Ranked variants of a minibinder against a phage gp6-like connector protein

The target was a phage gp6-like head-tail connector protein from bacteria.

Target sequence: MIVTLNEAKKYLRVDHDDDDTIIRKFIRAAETLCEGTLRKAVEPVPINKVAALFAVAYLYEHRESADMDELTRMLRYILATEREVAF

Starting minibinder sequence: SKDNVEFNKLTIDFIDYLLKLNEGVIKKIKNPKSKKAAEKRLKEIEDAFEKVVESDIKDLMKMIYAYVNLVKRIRELIDQLQAAEKEDRAAAQ

Computed backbone of the complex, before any changes:
Amino acid sequence: MIVTLNEAKKYLRVDHDDDDTIIRKFIRAAETLCEGTLRKAVEPVPINKVAALFAVAYLYEHRESADMDELTRMLRYILATEREVAF
Amino acid sequence: SKDNVEFNKLTIDFIDYLLKLNEGVIKKIKNPKSKKAAEKRLKEIEDAFEKVVESDIKDLMKMIYAYVNLVKRIRELIDQLQAAEKEDRAAAQ
């Protein structure tokens, strides 16, 4: 996993433990979405961590009303910059 | 809080890295018109980035959309730079 629970909770501005289980599920979902976008395993580098954190925040704020097409478009924008810039 | 500063810093550092990377690529563009157009667009994105940081957006989703829009504009600039590179290669034949 490229994002720890503590990192995700700081990003979400969550300072309690009540949502730990659902946040862990969102972290796994975020990693899966990033892996699908990259077409490879998600390495723990800054760009991938930013993408995963955005996905976790999106899922946490939207829950069952998430627009997965919108989320996928967001991740493509973020992760495509790494794929296209070979430096 | 203190935790929010650390988390905002990760996102800001990422965007700053992308902007510096594109600046380096722009310096290598040979066609003067293409280079000037790319420099103008980079400056516009840098100004927008500064405004987003200064606005201190409190709503988490509004903040995320603002940063995603900046990344989208950076992606469009990358497409422009790739086109300029192809033009430079064609001119070198």

All structures and outcomes described here were computed with a structural model, so they are plausible predictions that no measurement has confirmed.

1. The first step was V25Y, in helix 1 of the binder. The starting design could not be placed reliably on the target, so V25 had no assignable partners. The modelled interface was essentially unchanged, and the start remained the best design so far. The tyrosine variant had no dependable placement either, leaving it unclear what the larger ring faced.

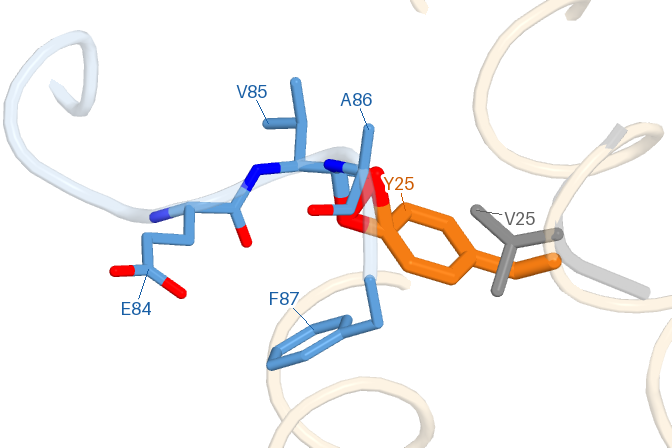
V25Y, with the old binder laid onto the new pose, showing the old side chain in gray, the new one in orange and target residues E84, V85, A86 and F87 in blue. In every panel, a dashed line is a polar contact in that particular model; the text follows the consensus of the predictions, so the two can differ.

2. K58D reversed a charge in a binder loop, at a lysine whose target contacts were unknown. It made no real difference to the modelled interface and was not kept. The binder's position remained uncertain, so there was no basis for saying which charge suited the site.

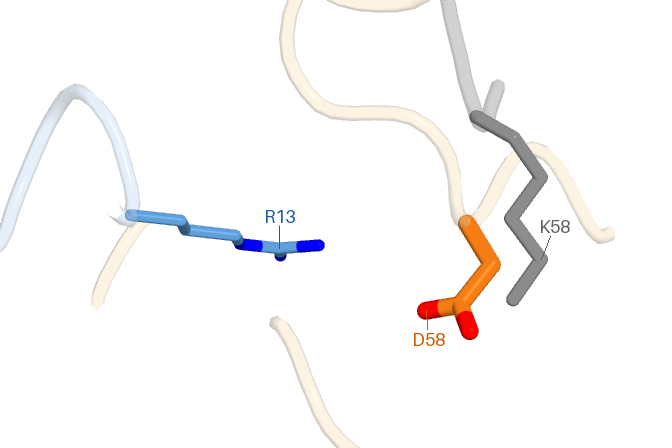
K58D on the binder, shown with target R13.

3. L18S put a small polar side chain in binder helix 1, replacing a leucine with no established partners. The modelled interface deteriorated, and leucine stayed. Neither version docked convincingly, so contacts could not explain the result. Serine favors helices less than leucine does and offers less nonpolar surface, either of which may have mattered.

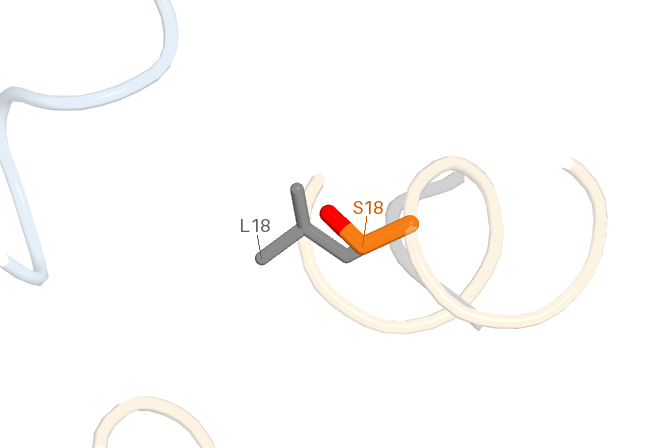
L18S, with the old binder laid onto the new pose and no target residue near enough to draw.

4. In binder helix 3, Y67T exchanged an aromatic ring, whose target neighbors could not be identified, for a short branched side chain. The result was a deterioration of the modelled interface, and the mutation was dropped. The variant also lacked a trustworthy placement, so lost packing around the ring was only a possible explanation.

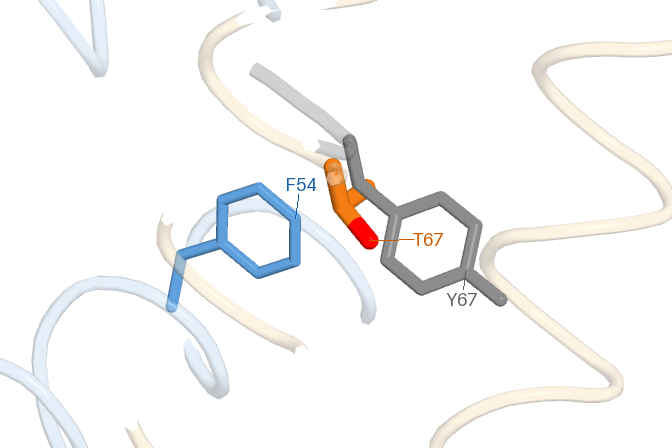
Y67T on the binder, shown with target F54.

5. M61K introduced a positive charge into binder helix 3, where the methionine had no defined target contacts. Relative to the start, the modelled interface deteriorated, so M61 was retained. No reliable contacts emerged for lysine. The two side chains are similarly long and flexible, which suggested that the charged tip was the difficulty.

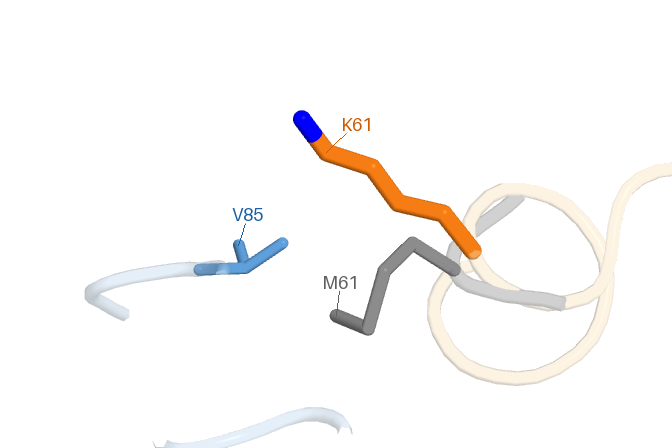
M61K, with the old binder laid onto the new pose and target V85 drawn.

6. F7R introduced a positive charge into binder helix 1, replacing a phenylalanine with no assignable partners. The modelled interface improved greatly, and this became the best design so far. The binder now had a well-defined position, with R7 hydrogen bonding to the backbone of target Y11 and lying against target Y11 and R13. Arginine combines a long nonpolar stem with a tip that donates hydrogen bonds, which phenylalanine's ring cannot do. That probably helped anchor this end of the helix, despite the like charge of target R13 nearby.

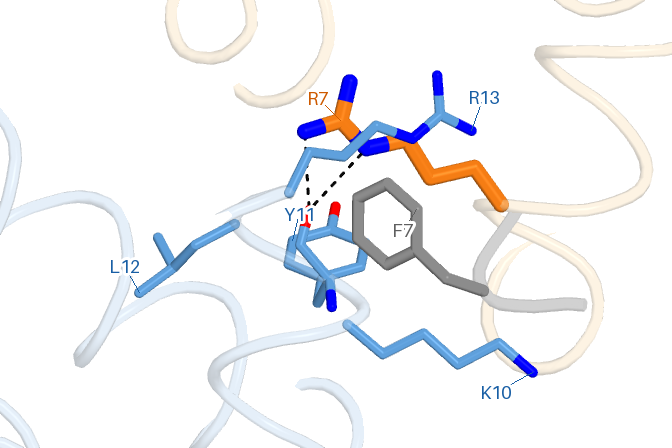
F7R on the binder, with target K10, Y11, L12 and R13.

7. With F7R carried forward, L60F enlarged a binder helix 3 residue that had rested against target Y11, L12 and A57. The modelled interface deteriorated sharply, and leucine was kept. Phenylalanine touched target Y11, A57 and E61 but no longer L12, while binder L10 picked up target V50. Both side chains are hydrophobic, so the likely problem was shape: the broad, rigid ring may not have fitted the space that leucine occupied.

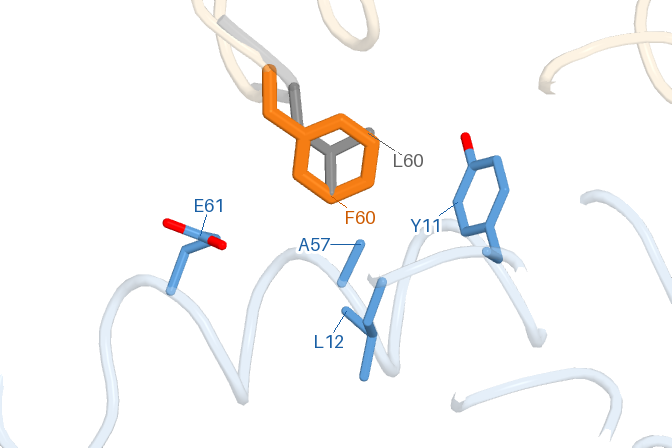
L60F on the binder, with target Y11, L12, A57 and E61.

8. R7Q removed the charge from the binder arginine that had bonded to the backbone of target Y11 and leaned on target Y11 and R13. This caused the modelled interface to deteriorate, so R7 stayed. Glutamine preserved those contacts and even added a hydrogen bond to target R13. Elsewhere, however, binder D3 lost its salt bridge to target R13, and binder L60 lost target Y11 while gaining E61. The cost probably lay in these neighboring changes, since the contacts at position 7 alone did not account for it.

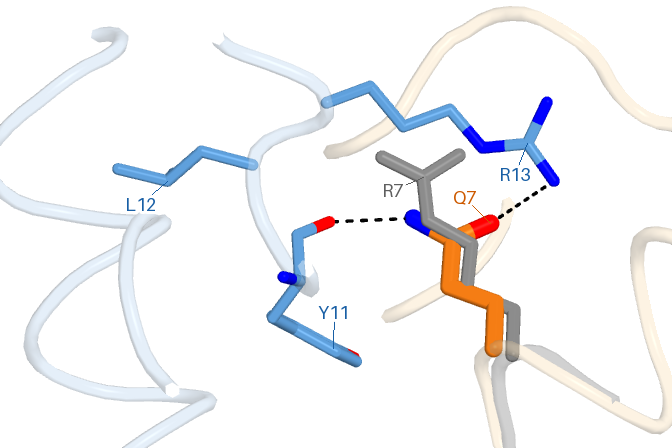
R7Q on the binder, with target Y11, L12 and R13.

9. V25Y was tried on the F7R design, in which binder V25 touched target F87. The modelled interface held about level, and valine remained. Tyrosine met the same residue and found no additional partner, so pairing two aromatic rings apparently offered little over the existing hydrophobic contact.

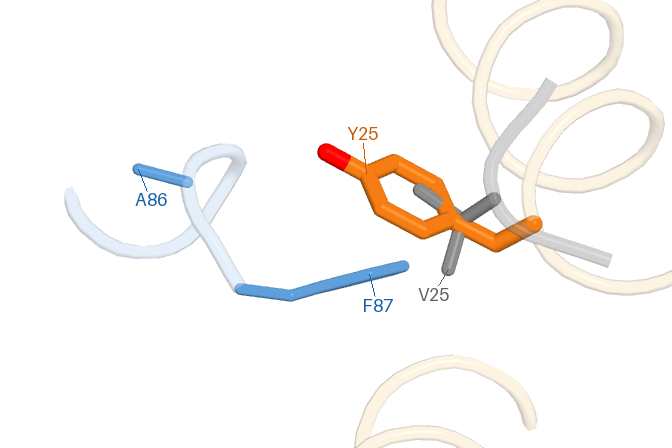
V25Y on the binder, beside target A86 and F87.

10. L60Q placed a polar amide where the binder's leucine had contacted target Y11, L12 and A57. A large deterioration of the modelled interface followed, and the mutation was discarded. The binder could no longer be positioned with confidence. Glutamine is close to leucine in size, so polarity was the likelier cause: burying an amide in a mostly nonpolar patch strips away its water without necessarily supplying new hydrogen bonds.

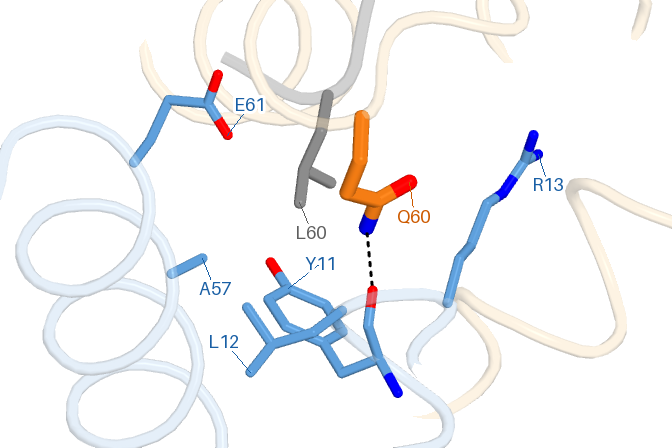
L60Q on the binder, with target Y11, L12, R13, A57 and E61.

11. R75S shortened a binder helix 3 residue that had lain against target A80. The modelled interface improved substantially, making F7R/R75S the best design so far. S75 hydrogen bonded to target R83, including through a backbone contact. Packing also spread, with binder L10 and F14 reaching target V50 and binder K28 reaching target F87. A long, positive side chain was probably a poor neighbor for target R83, whereas a small, neutral hydroxyl could partner it and may have let the helices settle closer.

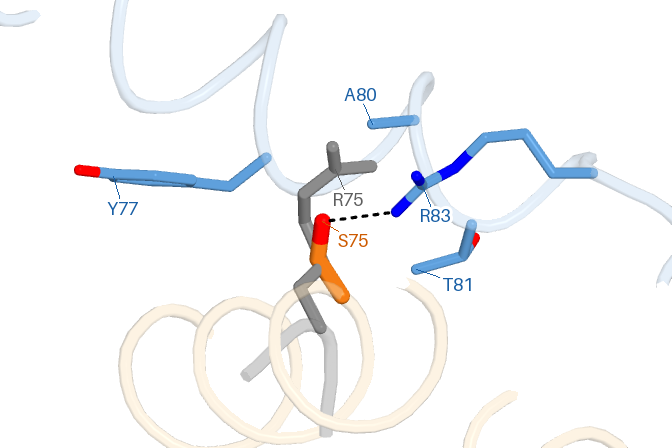
R75S on the binder, with target Y77, A80, T81 and R83.

12. M61N substituted a short amide for the binder methionine that had spanned target Y58, E61 and H62. The modelled interface deteriorated severely, and M61 was kept. With asparagine there was no longer a dependable docking arrangement. Together with the lysine result in step 5, this suggested that the site needed both reach and nonpolar character, which methionine supplies as it bends around aromatic rings.

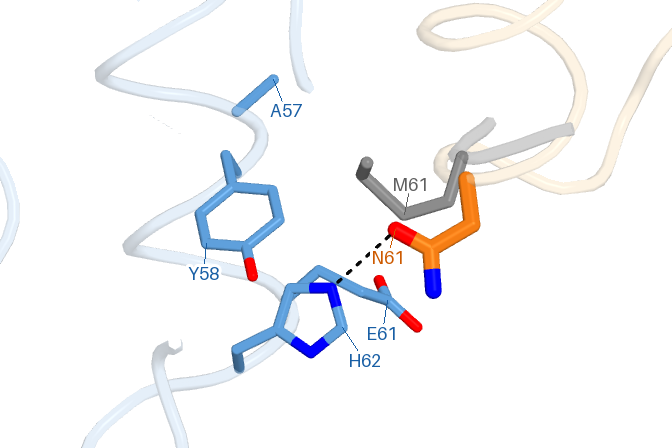
M61N on the binder, with target A57, Y58, E61 and H62.

13. I64T made a binder helix 3 residue smaller and more polar, where isoleucine had sat against target F54. The mutation was set aside because the modelled interface deteriorated. Threonine still touched target F54 and formed a hydrogen bond to target Y11, which binder M63 now contacted too. However, binder N8 lost its own hydrogen bond to that tyrosine, and binder Y67 lost target F54. The new bond seemingly just replaced an old one while the hydrophobic cover over target F54 thinned.

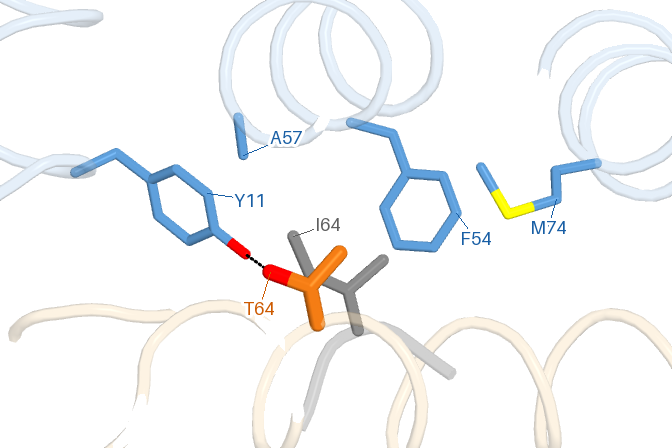
I64T on the binder, with target Y11, F54, A57 and M74.

14. V71F enlarged a binder helix 3 residue whose only partner had been target I78. Here the modelled interface improved, and F7R/V71F/R75S became the best design so far. The ring reached target I47, V50, I78 and T81. Binder Y65 also gained target M74 and binder I74 gained target T81, although binder F14 lost target V50. Phenylalanine probably filled a largely hydrophobic hollow between target helices that valine was too short to occupy, in contrast to the apparently tight site at binder position 60.

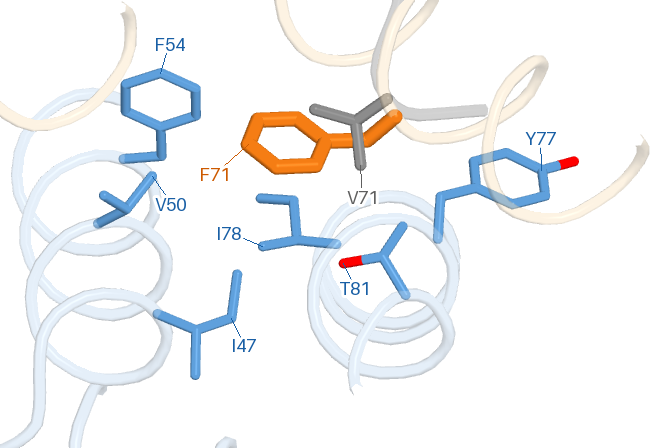
V71F on the binder, with target I47, V50, F54, Y77, I78 and T81.

15. V25Y was applied to the triple mutant, where binder V25 contacted target V85 and F87. No appreciable change in the modelled interface resulted, and valine stayed. Tyrosine kept both partners and hydrogen bonded to the backbone of target V85. Binder Q82 also bonded to the backbone of target E84, while binder E85 shifted from target V85 to A86. These bonds along a target loop may have been too exposed to water to add much.

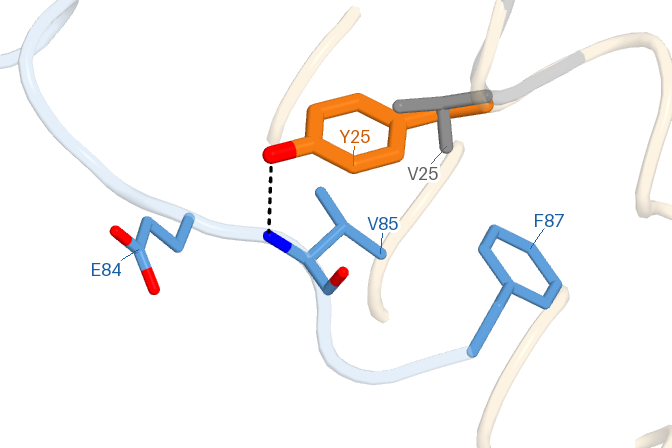
V25Y on the binder, beside target E84, V85 and F87.

16. L18T shortened the binder helix 1 leucine that had rested on target T81. The modelled interface came out much the same, and the mutation was not adopted. Threonine only grazed target T81, and binder Y65 lost target M74, so neither contact seemed decisive. Serine had been unfavorable here in step 3, but it has less nonpolar surface and was tried in a different background, which prevented a clean comparison.

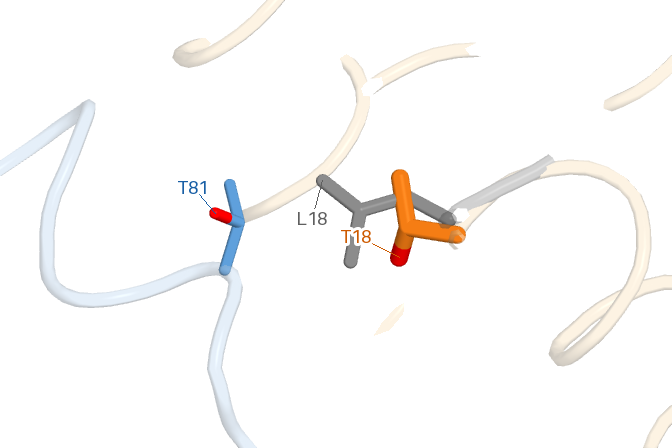
L18T on the binder, beside target T81.

17. L21K added a positive charge to binder helix 1, at a leucine with no consistent target contact. It left the modelled interface about where it was, and L21 was retained. Lysine did form a salt bridge with target E84. Charge pairs at an interface's edge often yield little because water already stabilizes both partners, and that may have applied here.

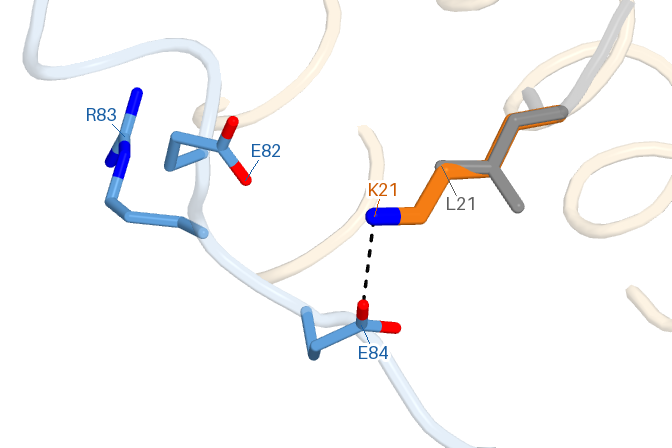
L21K on the binder, with target E82, R83 and E84.

18. L21I changed only the branching of that same binder leucine, which had no lasting partner on the target. The modelled interface neither improved nor deteriorated noticeably, so the best design so far stood. Isoleucine did not engage the target steadily either, consistent with a peripheral position that tolerated different chemistries.

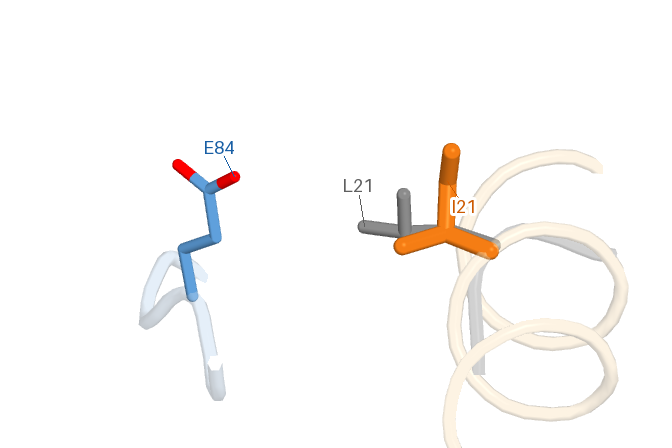
L21I on the binder, shown with target E84.

19. L60V trimmed the binder leucine that, in this background, touched only target Y11. The modelled interface was little affected, and leucine stayed. Valine contacted target E61 instead, and binder F14 gained target P46. Set beside phenylalanine and glutamine, this suggested that a compact aliphatic side chain mattered more than its exact partners, although those mutations had been made in an earlier design.

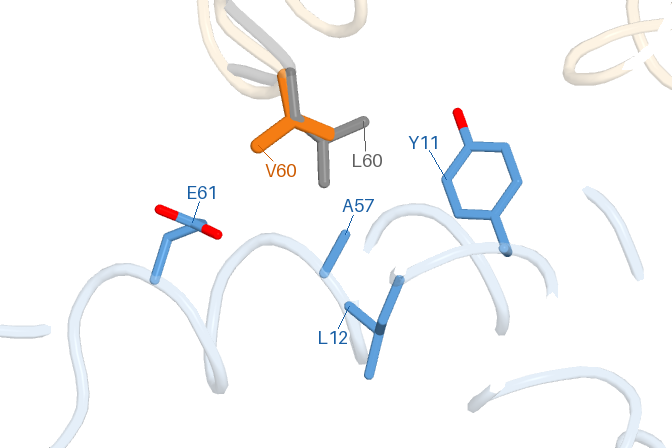
L60V on the binder, with target Y11, L12, A57 and E61.

The best design overall was F7R/V71F/R75S, from step 14. Its modelled interface was greatly improved over that of the start and was predicted with confidence.

Final sequence: SKDNVERNKLTIDFIDYLLKLNEGVIKKIKNPKSKKAAEKRLKEIEDAFEKVVESDIKDLMKMIYAYVNLFKRISELIDQLQAAEKEDRAAAQ

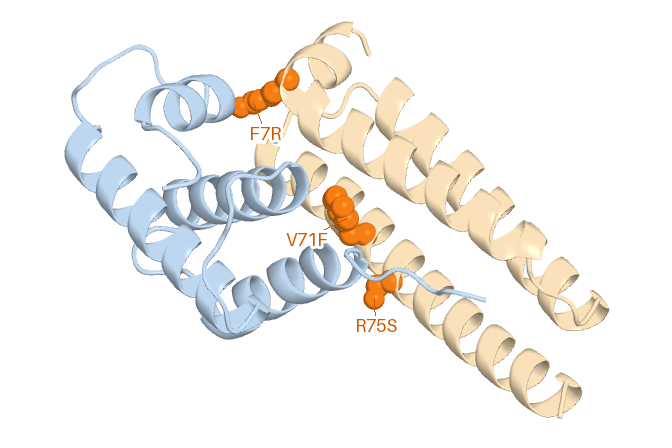
The whole final complex, with the target in pale blue, the binder in pale orange and the side chains that differ from the start as orange spheres.

For this target, the predictions favored a hydrophobic center with specific polar contacts on either side, presented mainly by binder helices 1 and 3. In the center, they preferred a large aromatic residue at binder position 71, bridging target I47, V50, I78 and T81. They also favored isoleucine over threonine at 64 against target F54, a long nonpolar methionine at 61 against target Y58, E61 and H62, and leucine or valine at 60. Binder T11, Y67 and V68 added to the cover over target F54, though of these only Y67 was varied.

On one side, the predictions favored arginine at binder position 7, bonding to the backbone of target Y11, accompanied by binder N8 on the same tyrosine and binder D3 paired with target R13. On the other, they preferred a small hydrogen-bonding residue at 75, which joined binder D79 and Q82 around target R83.

The changes they disfavored were polar replacements at binder positions 60, 61, 64 and 67, a bulky ring at 60, phenylalanine or glutamine at 7, arginine at 75 and, in the starting background, serine at 18. Extra polar contacts from positions 21 and 25 brought no predicted benefit. Overall, the predictions favored new contacts that filled the hydrophobic center or engaged target Y11 and R83 while leaving the neighboring polar interactions intact.